Designing a minibinder against an SH3 domain-containing protein

The target was an SH3 domain-containing protein from unclassified Roseitalea.

Target sequence, possibly a single domain of the protein: MFFQFPPDTIVLGRMRYERPYENPISVRAGDAVRLDEVESKSTDIIGWVWCRGRDGREGWTPQAWLERRGEEWVIQRDFSALELNVEPGDRFLAHFGESGFLFVENARGEKGWVPDGAVELAVN

Starting binder sequence: MIRTFDYPENGIRVEVDEDEGEVYVSVEDGDEDEDVEVIANMFKDGSAVTLLERDGKYYLFHSAFHVPQELTPDEAEEVLEEEEEYLERQ

Predicted structure:
């Protein structure tokens, strides 16, 4: 499910996480994607489906952001599946969460996804 | 262990039993006839993601990130659908 963070919310890396894909799917609202039902069921991750964009790039895509139109699926929001590496103590600006992942911005201004278990709220 | 979260803007108190994966909800300034209800709960890695109903309104609570967020009825339905899938995989 989707949720928003308050403005200026900071999360800190609490473990090492290495992103699994260097050039995953990246699409704009209104783009058609091909959903792979077999690959999507190969994981225990709830709320993400494996998709291929028109340019052939693939990646885990939020199921709730897709709408079926005929035999195709259409992404309803701009979406990149790019994840970010995490080291303990890394500082991220947190924008929103979706189905176990947070969309964040690191200290270099790069935006991407991290598992919500790889980070924690900055307190005090 | 029980963690307590207060949300003064919503008048809601949430208590999470991290060991049992249970959530208890109350209203800070309500009377004993309070109508706040937990209608969905997903528990993972010591954190609760909970859908609450109060007076016909829906709220998403996320204990790991201290998020309370009011949801539309359609958004609440999406949470209920996600909980159904979560329960099937338990």

All structures, and the direction of every change in binding, were computed predictions that no measurement confirmed.

1. The first design made the binder swaps A64→K + F65→L + H66→M + E85→A, spread over a loop, the following strand and the helix. The starting binder had no reliable placement on the target, so the old residues had no contacts to assign. This combination was expected to hurt binding. Its placement was also uncertain, leaving no structural explanation, and the starting sequence remained the working design.

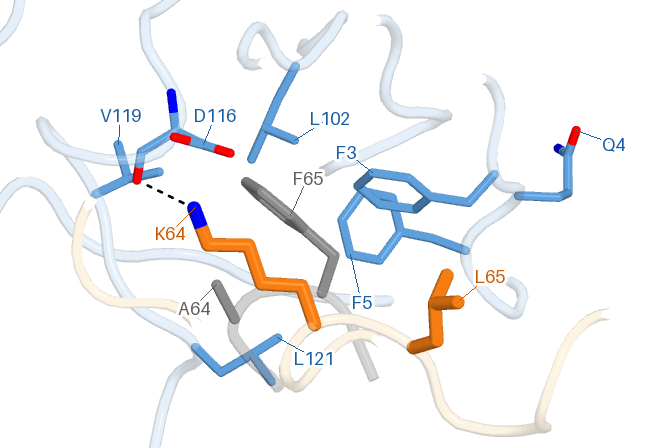
Binder swaps F65→L and A64→K with target residues including F3, F5, L102 and D116, with old side chains in gray, new ones in orange and target residues in blue. Throughout, dashed lines are the polar contacts of just the one model drawn; some don't hold up in repeat predictions, and the text doesn't count them.

2. L60→M + H66→Y changed two strand positions in the binder, neither with a known partner on the target. The prediction was that this pair would hurt. A flexible methionine and a larger aromatic ring produced no dependable pose from which to read a cause, and both were dropped.

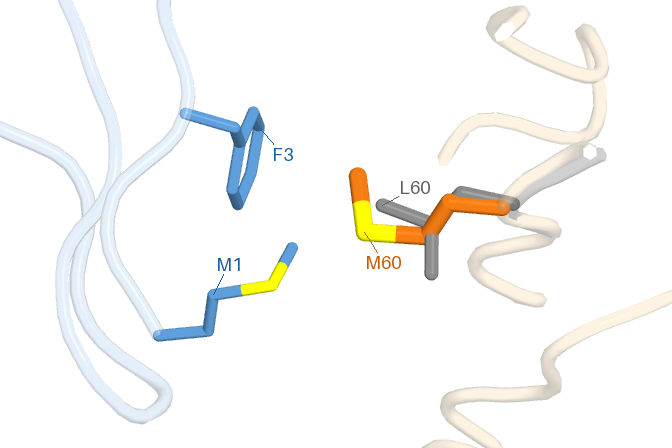
Binder swap L60→M beside target M1 and F3.

3. H62→L alone replaced a polar ring on a binder strand, its contacts still undefined, with a hydrophobic side chain. The swap was expected to hurt. The binder again lacked a well-defined position on the target, so the reason stayed unknown and histidine was retained.

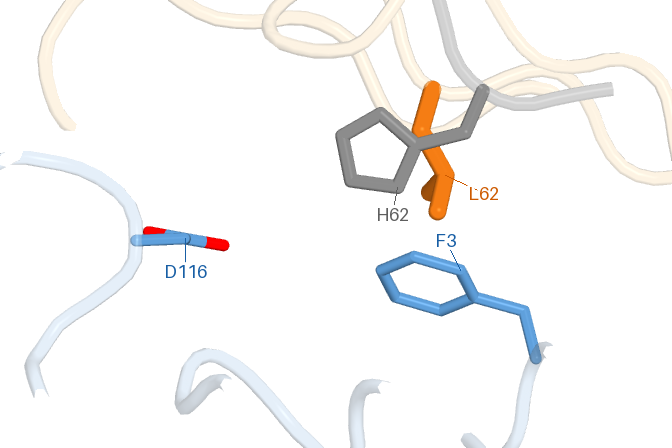
Binder swap H62→L with target F3 and D116.

4. A64→K + E82→Q put a lysine in the binder's loop and removed a negative charge from its helix, at positions with no established contacts. Together they were expected to help greatly, and this became the working design. A credible pose emerged. Binder K64 hydrogen-bonded to the backbone of target D116 and V119, despite lying near the like charge of target R14. Binder Q82 hydrogen-bonded to target S99 and the backbone of M1, and rested against target I46. These bonds plausibly anchored both loop and helix, though neither swap was tested alone, and K64 had not been enough among the swaps of design 1.

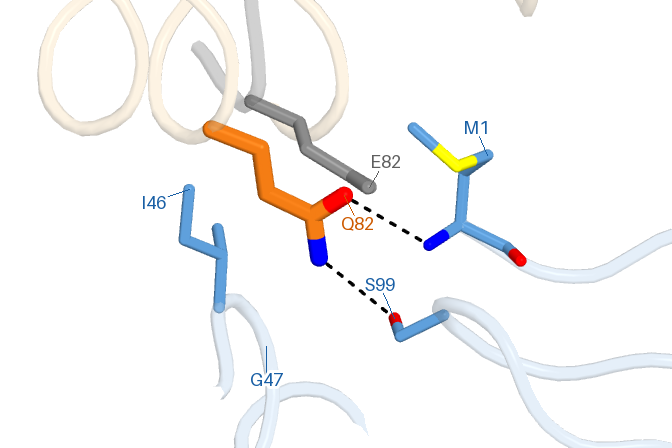
Binder swap E82→Q among target M1, I46, G47 and S99.

5. Next came L60→Y + F65→N + H66→W + E85→V. Binder L60 had lain against target M1 and F3, while binder F65 nestled among target F3, F5, L102, D116 and L121. Binder H66 grazed target L121, and E85 met target I46. The set was expected to hurt badly and was discarded. The pose became unreliable, perhaps because a small polar asparagine could not fill the largely hydrophobic site of F65, although the other swaps could have contributed.

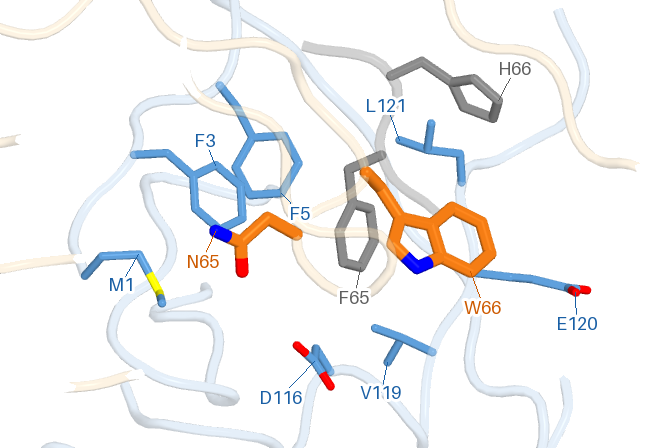
Binder swaps F65→N and H66→W with target residues including F3, F5, D116 and L121.

6. M42→R + R89→K altered a strand and the end of the helix. Binder M42 had touched target M1, and binder R89 had hydrogen-bonded to the backbone of target T43 and D44 while leaning on D44 and I46. Predicted binding was hurt severely, and neither swap was kept. No clear pose survived. Arginine may have brought an unwelcome charge beside the target's methionine, and lysine offers fewer hydrogen-bonding options than the arginine it replaced.

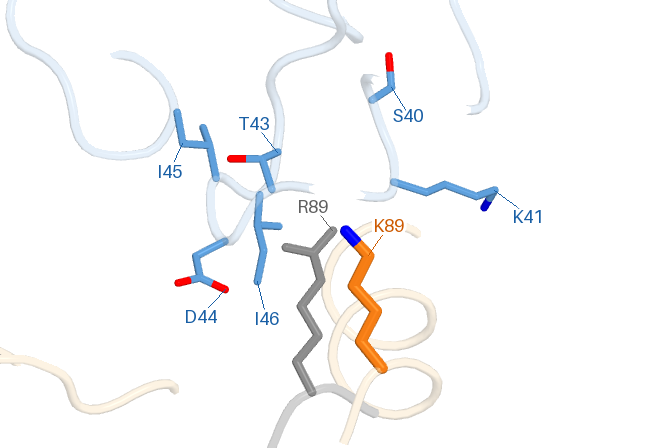
Binder swap R89→K near target T43, D44, I45 and I46.

7. E78→F + V79→Y + E85→W + R89→K reworked the binder's helix. The old residues had contacted, respectively, target A64, M1, I46 and the loop containing T43, D44 and I46. These swaps were expected to hurt a great deal, so the working design stood. The binder could no longer be placed reliably. Three bulky rings may have crowded this helix face, or the loss of R89, shared with design 6, may have loosened its end.

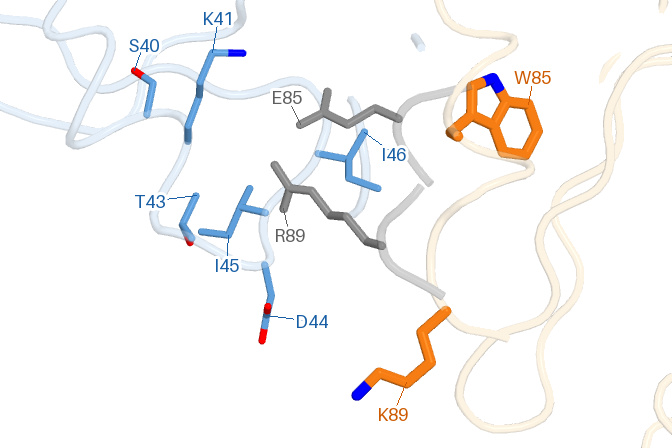
Binder swaps R89→K and E85→W with target residues including T43, D44 and I46.

8. Q69→Y + E81→R paired a strand swap with a charge reversal on the helix. Binder Q69 had touched target F3 and hydrogen-bonded to the backbone of target Q4, while binder E81 had no consistent partner. The pair was expected to make little difference and was not carried forward. Binder Y69 lay along target F2, F3 and Q4, and R81 hydrogen-bonded to target Q63. Binder H66 and V67 also settled against target L121 and F5, respectively, and binder E78 was no longer near the like-charged target E98. The lost backbone bond may have offset these gains.

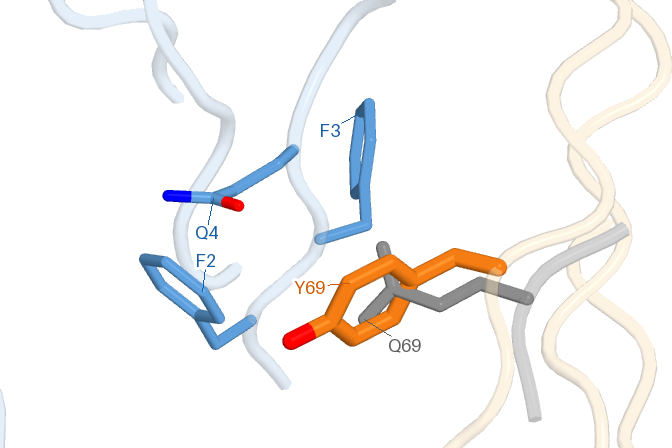
Binder swap Q69→Y alongside target F2, F3 and Q4.

9. In Q69→E + E78→F, the binder glutamine that contacted target F3 and Q4 became an acid. Binder E78, which sat against target A64 and near the negative target E98, became aromatic. The expectation was that this would hurt sharply, and the design was set aside. It had no trustworthy pose. Any relief of charge repulsion was apparently outweighed, whether by a new charge beside target F3 or by a poorly fitting ring on the helix.

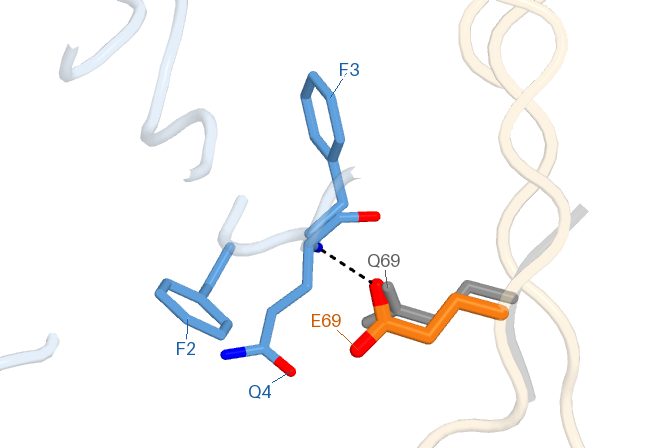
Binder swap Q69→E with target F2, F3 and Q4.

10. F65→I changed only the binder loop residue that reached among target F3, F5, L102, D116 and L121. By itself, this swap was expected to hurt greatly, and phenylalanine stayed. The binder lost its defined placement even though isoleucine is also hydrophobic. The site probably depended on the reach and flat face of the ring, which a shorter, branched side chain could not reproduce.

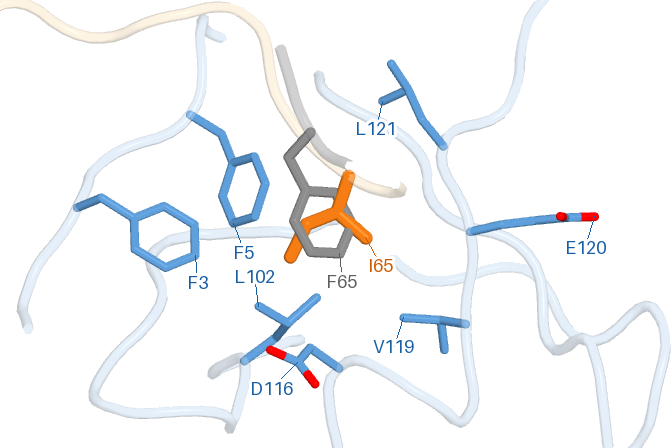
Binder swap F65→I amid target residues including F3, F5, L102, V119 and L121.

11. K64→L + Q69→L + E78→F + E85→R spanned the binder's loop, strand and helix. K64 had bonded to the backbone of target D116 and V119, and Q69 to that of target Q4. Binder E78 and E85 had rested on target A64 and I46. Modelled binding was badly hurt, and the swaps were dropped. With the pose uncertain, the cause could only be inferred: leucine side chains cannot form hydrogen bonds, and E78→F had also featured in the setbacks of designs 7 and 9.

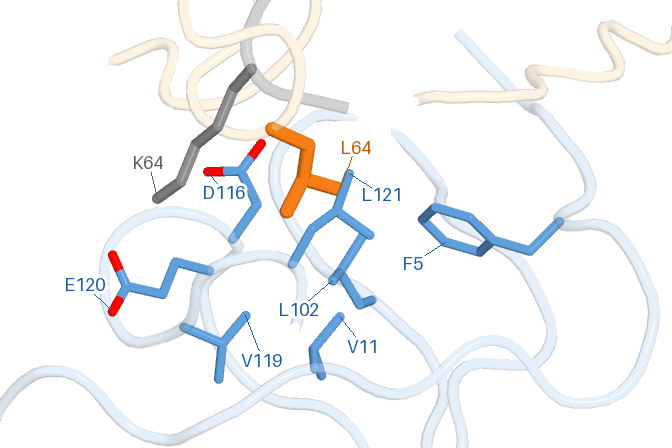
Binder swap K64→L with target residues including F5, V11, D116 and V119.

12. H66→Q + E81→R involved the fringe of the interface, where binder H66 only brushed target L121 and binder E81 made no lasting contact. This pair was expected to help, and it became the working design. Q66 still only brushed target L121, and R81 had no regular partner in this model. However, binder K64 was no longer close to target R14, nor binder E78 to target E98. Less repulsion between like charges may explain the gain, which could not be assigned to either swap.

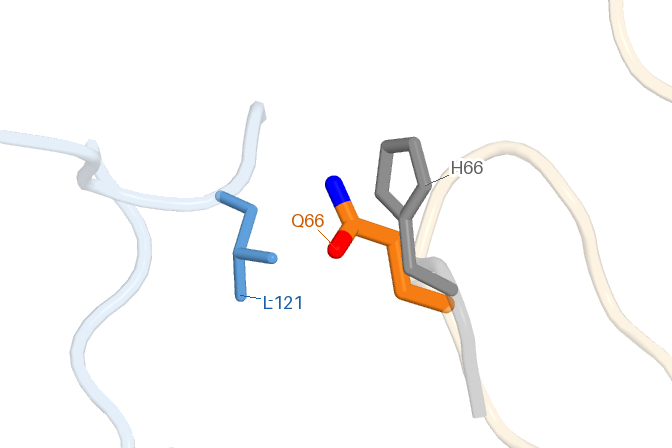
Binder swap H66→Q next to target L121.

13. G21→K + E28→V + V67→I + Q69→Y combined two binder positions lacking stable target contacts with two on the interface strand. V67 and Q69 had both touched target F3, and Q69 had hydrogen-bonded to the backbone of target F2 and Q4. The four were expected to help, and all entered the working design. Binder I67 reached target F3 and F5, while Y69 covered target F2, F3 and Q4. Broader packing may have outweighed binder F65 losing touch with target F3 and binder D45 approaching the like-charged target D116. Tyrosine had brought no net gain as part of design 8, so it could not simply take the credit.

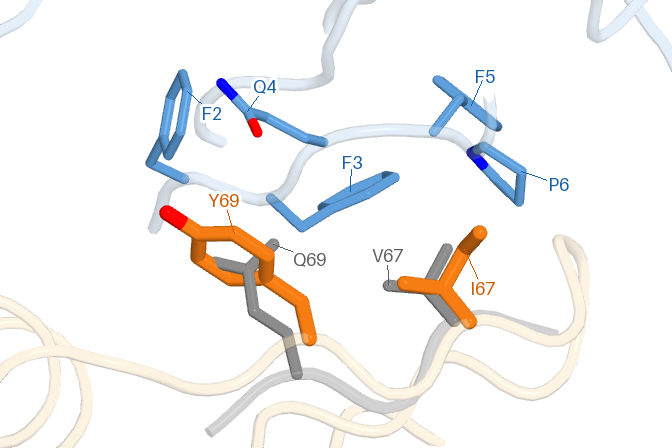
Binder swaps Q69→Y and V67→I along target F2 through P6.

14. Y86→W enlarged a ring on the binder's helix that had made only glancing contact with target I46. Expected binding was essentially unchanged, so the working design kept tyrosine. Tryptophan pressed more fully against target I46, but binder Q82, E85 and R89 already contacted that residue, and further coverage may have had little to add.

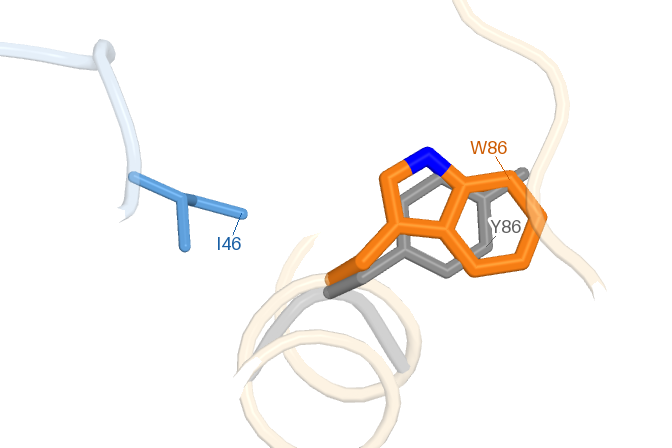
Binder swap Y86→W beside target I46.

15. P68→L replaced the proline between binder I67 and Y69, which had no persistent contact with the target. The swap was expected to help and was taken into the working design. Leucine made no persistent contact either, so the interface offered no direct explanation. Proline restricts the backbone and lacks an amide hydrogen, and removing it may have favored the strand shape that presented its neighbors to the target.

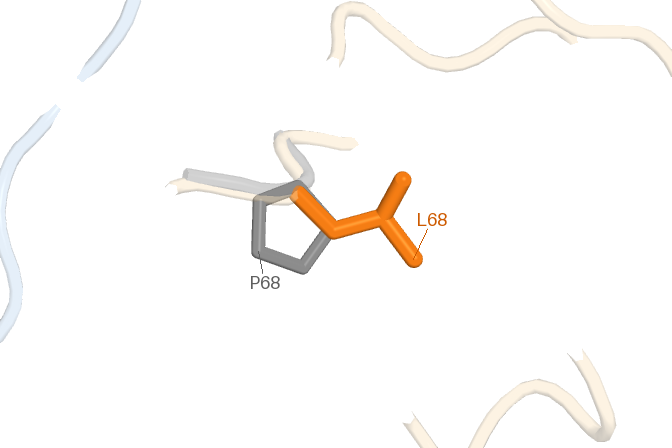
Binder swap P68→L, with no target residue near enough to be drawn.

16. I67→F + Y86→V added a ring on the binder's strand and removed one from its helix. I67 had sat against target F3 and F5, and Y86 had skimmed target I46. The pair was expected to hurt substantially and was not adopted. Yet binder F67 touched target F3, F5 and P6, V86 packed against target I46, and F65 gained target V11. These contacts did not explain the loss, although strain from accommodating the larger residue at 67 was one possibility.

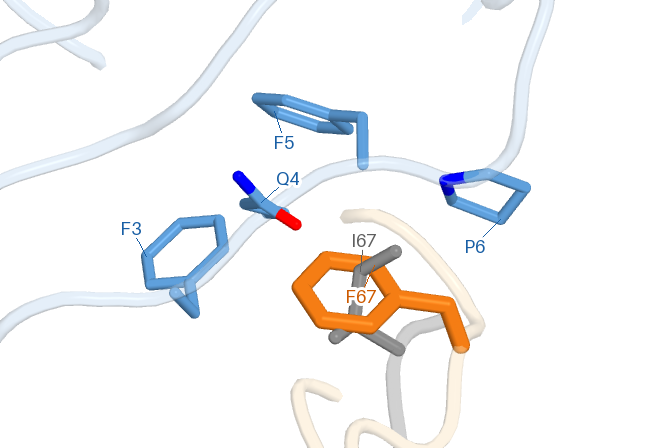
Binder swap I67→F with target F3, Q4, F5 and P6.

17. M42→K + V49→F + Y69→W + E85→Q touched three binder strands and the helix. M42 and V49 had both contacted target M1, Y69 had spanned target F2 to Q4, and E85 had leaned on target I46. The combination was expected to hurt heavily, leaving the working design in place. Binder K42 and Q85 made no stable contacts, and W69 missed target F2. Binder L60 lost target F3, E78 lost target A64, and Q82 lost its bond to the target M1 backbone. Binder F49 reached target F3 as well as M1, F65 gained target V11 and Y86 settled on target I46, but disturbed packing around target M1 may have mattered more.

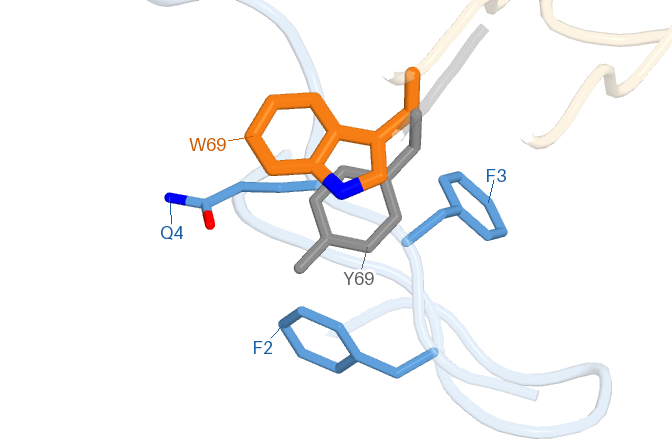
Binder swap Y69→W against target F2, F3 and Q4.

The best overall was design 15, whose predicted binding was far better than that of the start. It carried G21→K + E28→V + A64→K + H66→Q + V67→I + P68→L + Q69→Y + E81→R + E82→Q, and its interface was modelled with confidence.

Final binder sequence: MIRTFDYPENGIRVEVDEDEKEVYVSVVDGDEDEDVEVIANMFKDGSAVTLLERDGKYYLFHSKFQILYELTPDEAEEVLRQEEEYLERQ

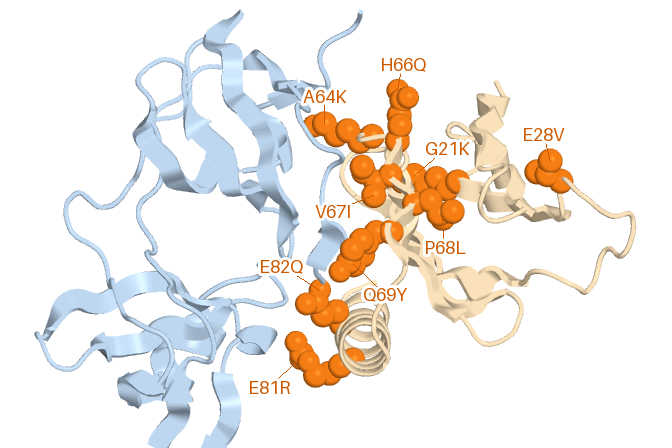
The whole final complex, with the target in pale blue, the binder in pale orange and side chains that differ from the start as orange spheres.

The predictions favored a closely fitted, largely hydrophobic surface for the first few residues of the target. Binder M42, V49, L60 and V79 gathered around target M1, while binder L60, H62, I67 and Y69 met target F3. The clearest single requirement was phenylalanine at binder position 65, against target F5, L102, D116 and V119, where even isoleucine was a poor substitute. On the following strand, the favored arrangement was glutamine at 66, isoleucine at 67, leucine in place of proline at 68 and tyrosine at 69, though only the leucine was tested alone.

Around that core, the predictions favored long polar side chains. Binder K64, Q82 and R89 hydrogen-bonded to the target backbone, with Q82 also reaching target S99. In the final model, binder K44 formed a salt bridge with target D116, binder R81 bonded to target Q63, and binder E78 and E85 rested on target A64 and I46.

The predictions disfavored losing the ring at binder position 65. They also went against combinations that put charge at 42 or 69, replaced the polar anchors at 64 or 89, or added bulky rings at 49, 60, 67, 78, 79 or 85, although individual blame remained uncertain. For this target, they favored preserving the fit of the core and its backbone hydrogen bonds over simply adding larger side chains and more contact.